Interviewer: The target is a BrnT family toxin from an unclassified Massilia: MLLWDENKRRQNLLSHGVDFALLEQSFGLPMQTEEDKTYAYGEQRLRSICWYYDRAVVVVWTPAGDDARIISSWKANHCETRKYLEEFSFPRSG

The starting minibinder is: RLLLRLRFFALKSKRLYRNFQREGRRLERRYRSADPDSEDYEWLEENYEAYQALARELERAMREAR

Structure prediction before any mutation:
């Protein structure tokens, strides 16, 4: 299940065009996930690249038992989009 | 590092795959009709290429899950 703060959901939708409520479908598609070490202060943060409608997006979230608490999300840049694709591709034969 | 892997892909992928294809067709149409001078054109092109690659991988995964 996805959890979030409603004020953050509204702010994120206005600022980045990504609605937390619609990320449930993204969590049902392939995701590339790493630990976010930008701030290792307090809680563990996970940073996932996933597919959202017609684009790759980045989602920052934290585990909450069996749930995922969404902190923020935004459109993936070129490098992040490539990283997402490499997660699901086998090494290329050339 | 990867901390979590996809857990529900095999069980829910058929329905999600259909939705994914529908959104992909919309993306393709937007790309083909997009103004090359628009600020979002390069981003749209990149995401269409990403969609095509992802669609290929999902098709393979769906076939193997059968």
């Amino acid at each position: 299940m996805l959890l979030w703060d409603e004020n953050k959901r509204r702010q994120n939708l206005l600022s980045h065009g990504v609605d937390f409520a619609l990320l449930e479908q993204s969590f049902g598609l392939p995701m590339q996930t790493e630990e976010d070490k930008t701030y290792a202060y307090g809680e563990q943060r996970l940073r996932s690249i996933c597919w959202y409608y017609d684009r790759a997006v980045v989602v920052v979230w934290t585990p909450a038992g069996d749930d995922a608490r969404i902190i923020s999300s935004w459109k993936a840049n070129h490098c992040e989009t490539r990283k997402y694709l490499e997660e699901f591709s086998f090494p290329r034969s050339g | 590092r990867l901390l979590l892997r996809l857990r529900f892909f095999a069980l829910k992928s058929k329905r999600l795959y259909r939705n994914f294809q529908r959104e992909g067709r919309r993306l393709e149409r937007r790309y083909r009709s997009a103004d090359p001078d628009s600020e979002d054109y390069e981003w749209l092109e990149e995401n269409y290429e990403a969609y095509q690659a992802l669609a290929r991988e999902l098709e393979r995964a769906m076939r193997e899950a059968r």

Designer: Every structure and outcome here comes from computation, not from measurement.

Interviewer: Binder E46, in helix 2, lies against target H78 and hydrogen-bonds to it. What happens to binding with E46Q?

Designer: It is predicted to deteriorate, so E46 stays. The variant cannot be placed reliably on the target. Glutamine keeps the size but loses the charge, which suggests that the carboxylate matters beside that histidine.

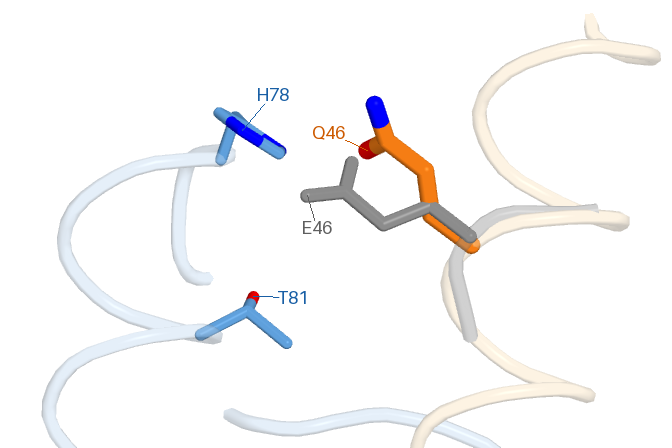
E46Q near target H78 and T81, with the old side chain gray, the new one orange and target residues blue. Dashes in these pictures mark polar contacts in a single prediction; the discussion ignores those that don't recur across predictions.

Interviewer: Binder loop residue L2 has no steady contact, while Y51 in helix 2 rests against target W51. Up, down or flat after L2H/Y51M?

Designer: Down, in the prediction, with no dependable pose. Losing an aromatic neighbor for the target tryptophan could explain it, but the mutations aren't separated.

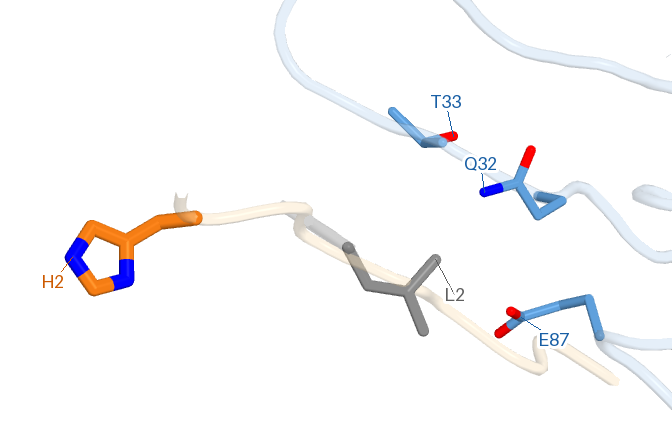
L2H with target Q32, T33 and E87.

Interviewer: Binder loop residue L3 grazes target T33 and E34. Would one anticipate weaker binding from L3F?

Designer: No, better binding is expected, and L3F enters the working design. The phenylalanine only brushes target T33, so the contacts don't explain the gain.

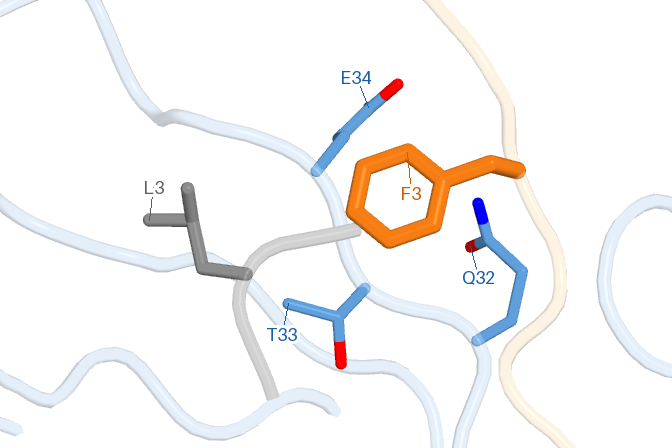
L3F with target Q32, T33 and E34.

Interviewer: Its neighbor L4 just reaches target M31. Is L4G likely to strengthen binding?

Designer: No, the prediction is neutral, so it isn't adopted. Glycine makes no steady contact, and a salt bridge appears elsewhere, between binder E49 and target R82. The leucine seems to contribute little.

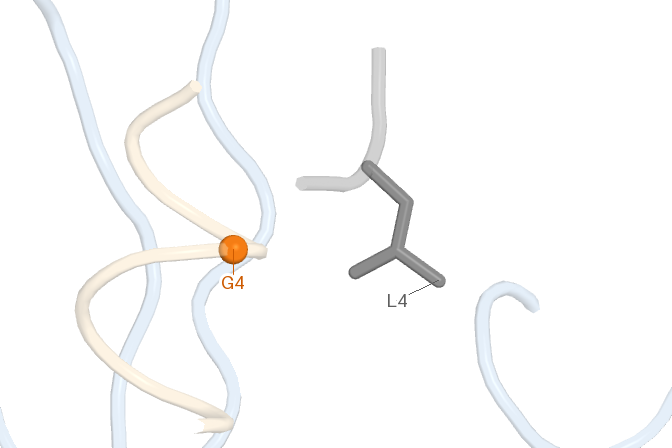
L4G, with no target residue close enough to be drawn.

Interviewer: Binder loop residue R1 skims target E34. In helix 2, W43 and N47 lean on target R55, and N47 hydrogen-bonds to the backbone of target A56. What happens with R1H/W43H/N47E?

Designer: Predicted binding deteriorates sharply, and no credible pose emerges. Histidine offers less surface than tryptophan, and glutamate's side chain cannot donate a hydrogen bond as asparagine's can. Either might hurt, though no mutation can be singled out.

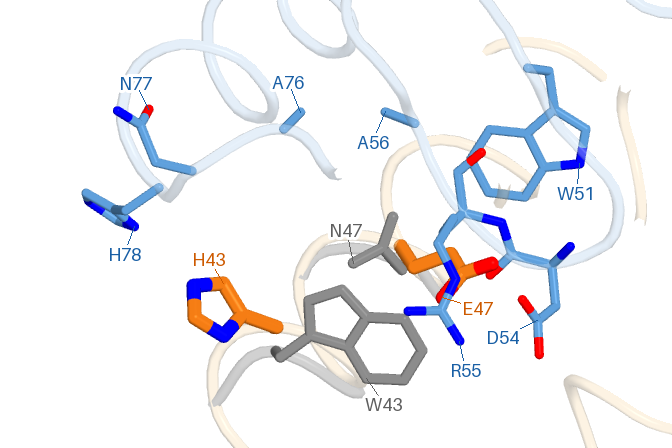
N47E and W43H with target W51, D54, R55 and A56.

Interviewer: Binder loop residue A10 brushes target G28. In helix 2, L54 sits among target P30, W51, Y84 and F88, and L58 meets target L29 and P30. Up, down or flat after A10I/L54I/L58F?

Designer: Far down, as modelled, with the placement uncertain. All the replacements are hydrophobic, so I suspect shape: altered branching or extra bulk may fit this patch poorly.

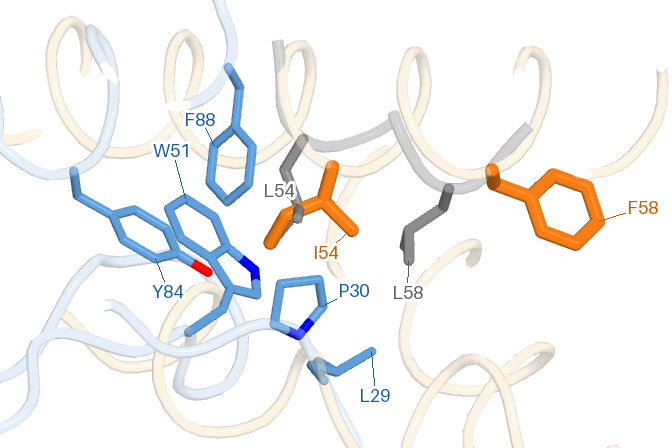
L54I and L58F with target L29, P30, W51, Y84 and F88.

Interviewer: Binder E46 still hydrogen-bonds to target H78. Would one anticipate E46Y binding less well than the working design?

Designer: Yes, much weaker binding is predicted, without a trustworthy pose. Tyrosine and glutamine can both form hydrogen bonds, yet neither stands in for glutamate. That points again to charge, with the bulky ring perhaps adding a penalty.

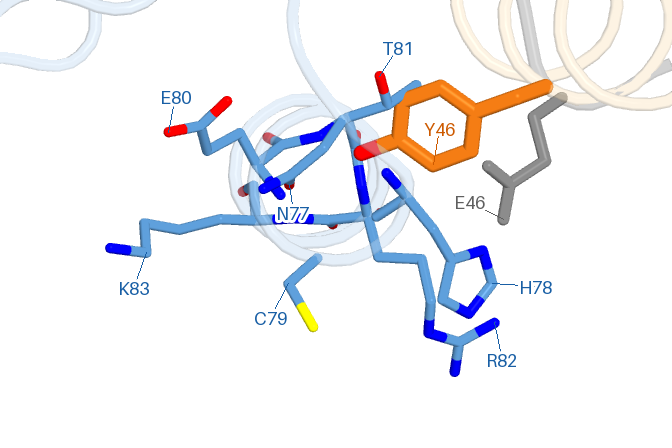
E46Y with target H78, T81 and R82.

Interviewer: In the binder's loop, R1 lightly touches target E34 and F9 lies against target L29. Is R1E/F9A likely to strengthen binding?

Designer: No, it is expected to weaken it greatly, and the pose is unresolved. Alanine would give up the ring's hydrophobic contact, while glutamate could repel target E34. Either or both may be responsible.

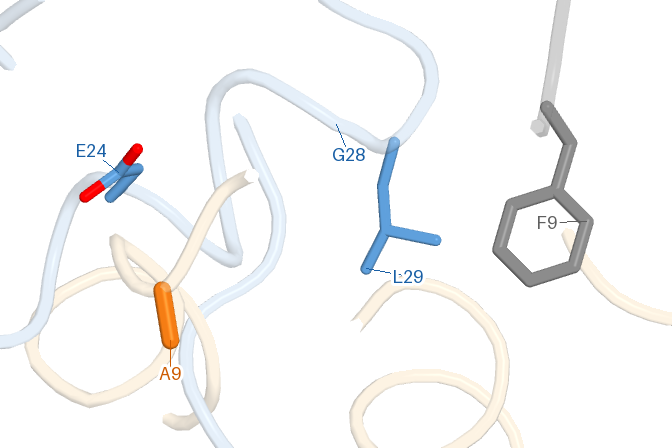
F9A with target E24, G28 and L29.

Interviewer: Binder loop residue L6 rests on target P30. What happens with L6G?

Designer: Modelled binding improves, and L6G joins L3F in the working design. Glycine only grazes target L29 and P30, so added contact isn't the explanation. Perhaps a smaller, more flexible residue lets the loop settle more comfortably.

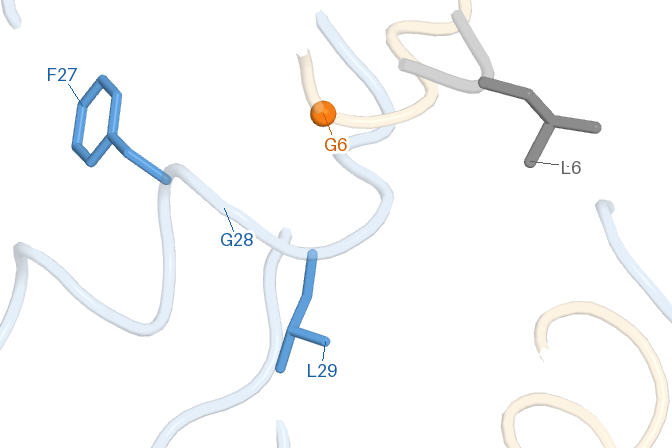
L6G with target F27, G28 and L29.

Interviewer: Binder E23, in helix 1, meets target Y53. In helix 2, E57 meets target F88, and L58 meets target L29 and P30. Up, down or flat after E23D/E57F/L58I?

Designer: Up by a large predicted margin, and all three are carried forward. D23 keeps target Y53, F57 spans target P30 and F88, and I58 retains P30. Binder F9 also gains target G28, and binder F20 gains target L29. Replacing a charge with an aromatic ring on a hydrophobic patch is a plausible reason, but the credit belongs to the set.

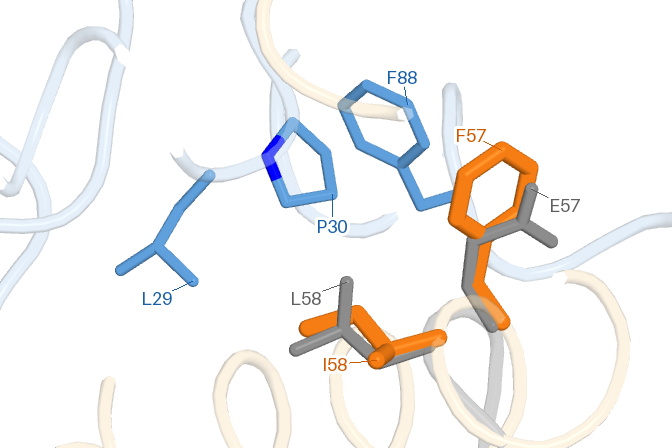
E57F and L58I with target L29, P30 and F88.

Interviewer: Binder L4 now lies against target F88, G6 has no steady partner, and F57 covers target P30 and F88. Would one anticipate weaker binding from L4Y/G6V/F57V?

Designer: Yes, that is the prediction, and the pose shifts. Y4 merely skims target T33, while V6 and V57 both meet target F88. Position 57 loses target P30, which may be costly, though the loop mutations could matter too.

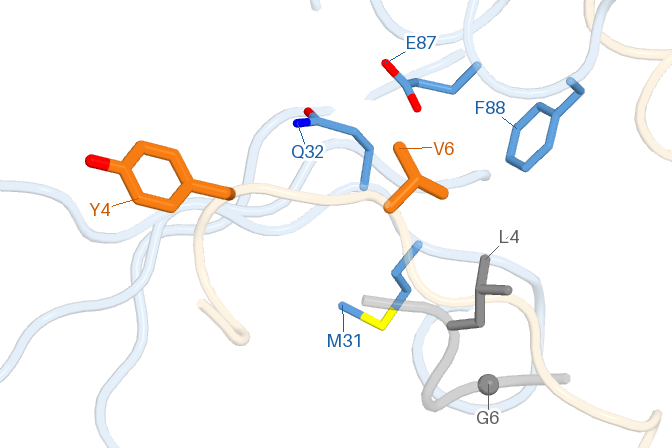
L4Y and G6V with target M31, Q32, E87 and F88.

Interviewer: Binder F20, in helix 1, nestles against target L29 and W51. Is F20H likely to strengthen binding?

Designer: No, computed binding falls steeply, with no reliable placement. Histidine keeps a ring but is smaller and more polar, so this site appears to need hydrophobic surface.

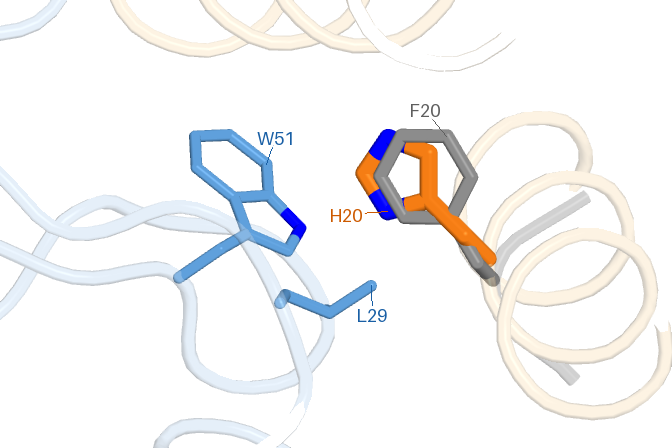
F20H with target L29 and W51.

Interviewer: Binder R1 brushes target Q32, T33 and E34, and L27 in helix 1 sits against target W51 and D54. What happens with R1S/L27W?

Designer: Binding is expected to deteriorate badly, and the pose becomes uncertain. Tryptophan may be too large for the leucine's space, although losing the arginine cannot be ruled out as a cause.

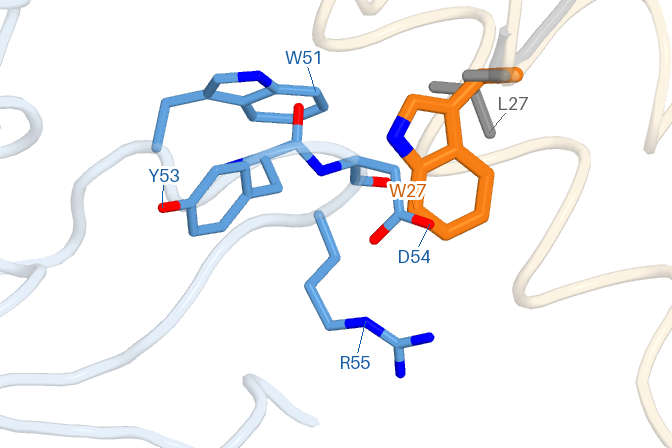
L27W with target W51, Y53, D54 and R55.

Interviewer: Binder G6 still lacks a steady contact, L27 meets target W51 and D54, and F57 meets target P30 and F88. Up, down or flat after G6S/L27N/F57V?

Designer: Far down, by prediction, with no convincing pose. Both helices give up hydrophobic surface, which is a likely cause. F57V appears in two losing steps, but in neither is it alone.

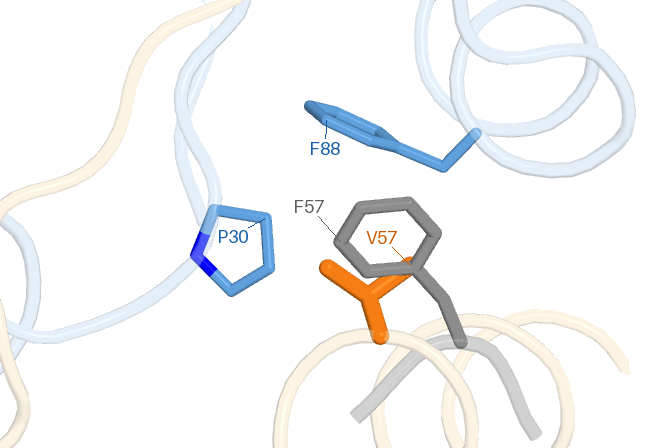
F57V with target P30 and F88.

Interviewer: Binder L4 leans on target F88, and A50 in helix 2 touches target L85. Would one anticipate weaker binding from L4G/A50V?

Designer: No, better binding is predicted, and both enter the working design. G4 only grazes target T33, while V50 reaches target W51 and Y84 as well as L85. Binder N47 also gains contact with target W51. Valine plausibly fills spare room. The earlier neutral L4G supports that reading, though it comes from a different background.

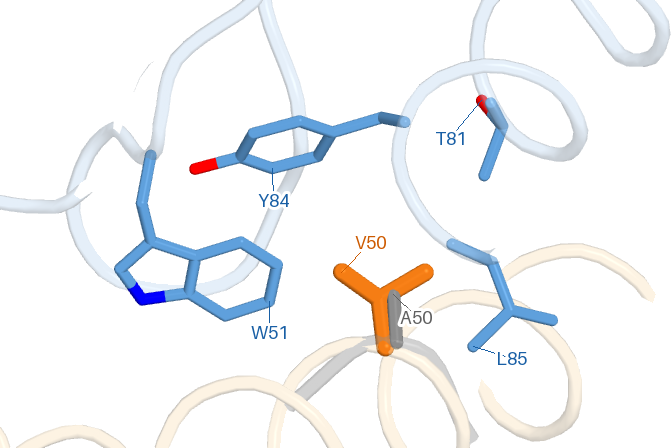
A50V with target W51, T81, Y84 and L85.

Interviewer: Binder Y51 rests against target W51. Is Y51F likely to strengthen binding?

Designer: No, it is modelled as neutral, so tyrosine stays. Phenylalanine keeps the same contact, suggesting that the ring does the work and the hydroxyl adds little.

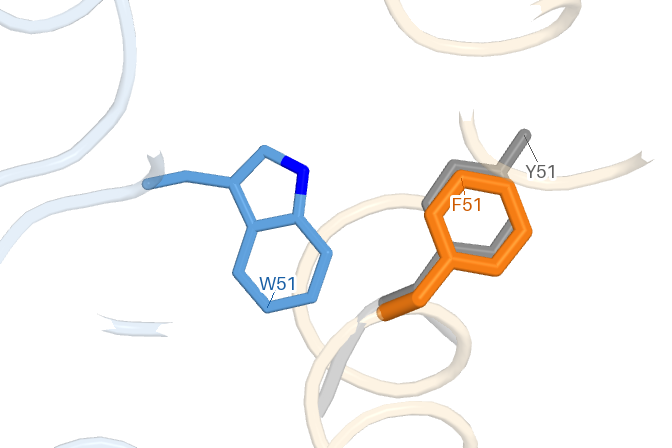
Binder Y51F with target W51.

Interviewer: Binder L54 is surrounded by target P30, W51, Y84 and F88. What happens with L54R?

Designer: Predicted binding deteriorates severely, and the binder finds no dependable position. Arginine would put a long, charged side chain into a largely nonpolar pocket, probably with little compensation for the water it sheds.

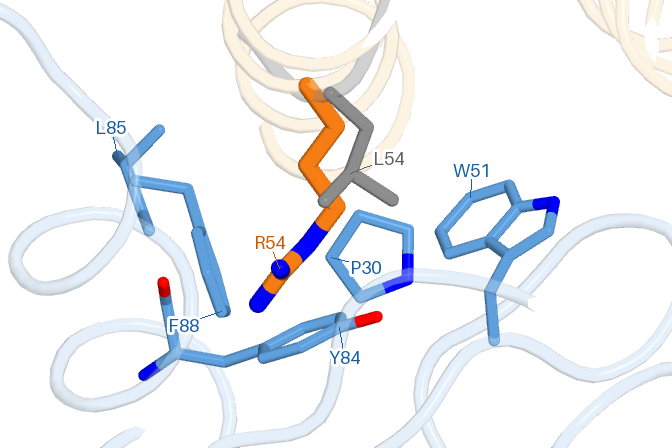
L54R with target P30, W51, Y84, L85 and F88.

Interviewer: Binder L54 fills that pocket, F20 meets target L29 and W51, and R60 in helix 2 lies along target F90. Up, down or flat after F20N/L54M/R60V?

Designer: A long way down, as computed, and the pose is unresolved. A polar residue at position 20 echoes F20H and might suffice to explain it, so this step says little about the other two mutations.

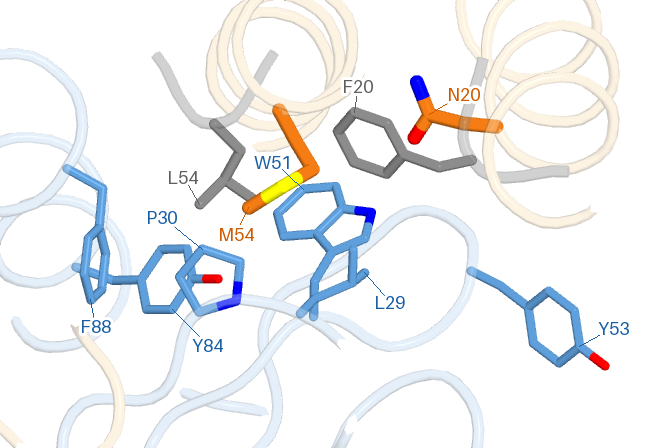
L54M and F20N with target L29, P30, W51, Y84 and F88.

Interviewer: Binder L16, in helix 1, touches target Q25, G28 and L29. Binder W43 meets target D54 and R55, while N47 meets target W51 and R55 and hydrogen-bonds to the A56 backbone. Would one anticipate weaker binding from L16I/W43D/N47Q?

Designer: No, comparable binding is expected, and the working design is unchanged. I16 keeps those contacts and adds a backbone hydrogen bond to target Q25. D43 forms a salt bridge with target R55. Q47 loses target W51 but retains R55 and the bond to A56. The new polar interactions may offset the lost packing.

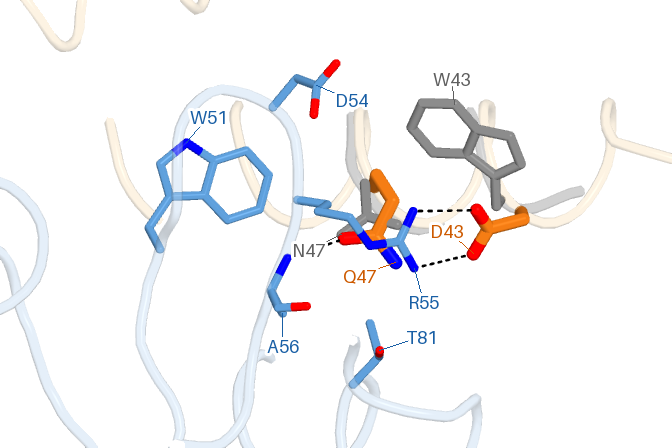
N47Q and W43D with target W51, D54, R55 and A56.

Interviewer: Which design comes out best overall?

Designer: The one carrying L3F/L4G/L6G/E23D/A50V/E57F/L58I, which has a confidently modelled interface and is predicted to bind far better than the start: RLFGRGRFFALKSKRLYRNFQRDGRRLERRYRSADPDSEDYEWLEENYEVYQALARFIERAMREAR

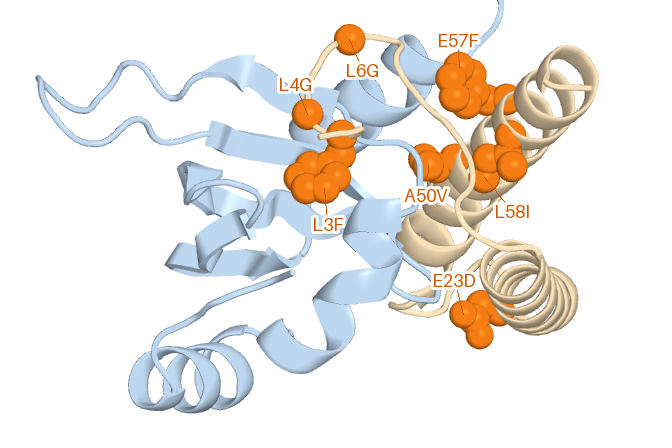
The whole final complex, with the target pale blue, the binder pale orange and side chains that differ from the start as orange spheres.

Interviewer: What does this target want from a binder?

Designer: The predictions favor a closely fitted hydrophobic face over target L29, P30, W51, Y84, L85 and F88. Binder F20 and L54 have the clearest support, since a polar or charged replacement at either alone is very damaging. Around them, the favored set is leucine at 27, valine at 50, tyrosine or phenylalanine at 51, phenylalanine at 9 and 57, and aliphatic residues at 16 and 58, though most of that evidence comes from combined mutations.

At the rim, they favor glutamate at 46 beside target H78. The best design also keeps binder D23 against target Y53, R30 paired with target D54, and an amide at 47 bonded to the target backbone. Position 43 can meet target R55 with tryptophan or, in the combination seen, aspartate. The loop does well with phenylalanine at 3 and glycine at 6, and tolerates glycine at 4.

The predictions argue against polarity in the hydrophobic center and against losing the charge at 46. More tentatively, they discourage large rings at 27 or 58 and smaller side chains at 9 or 57.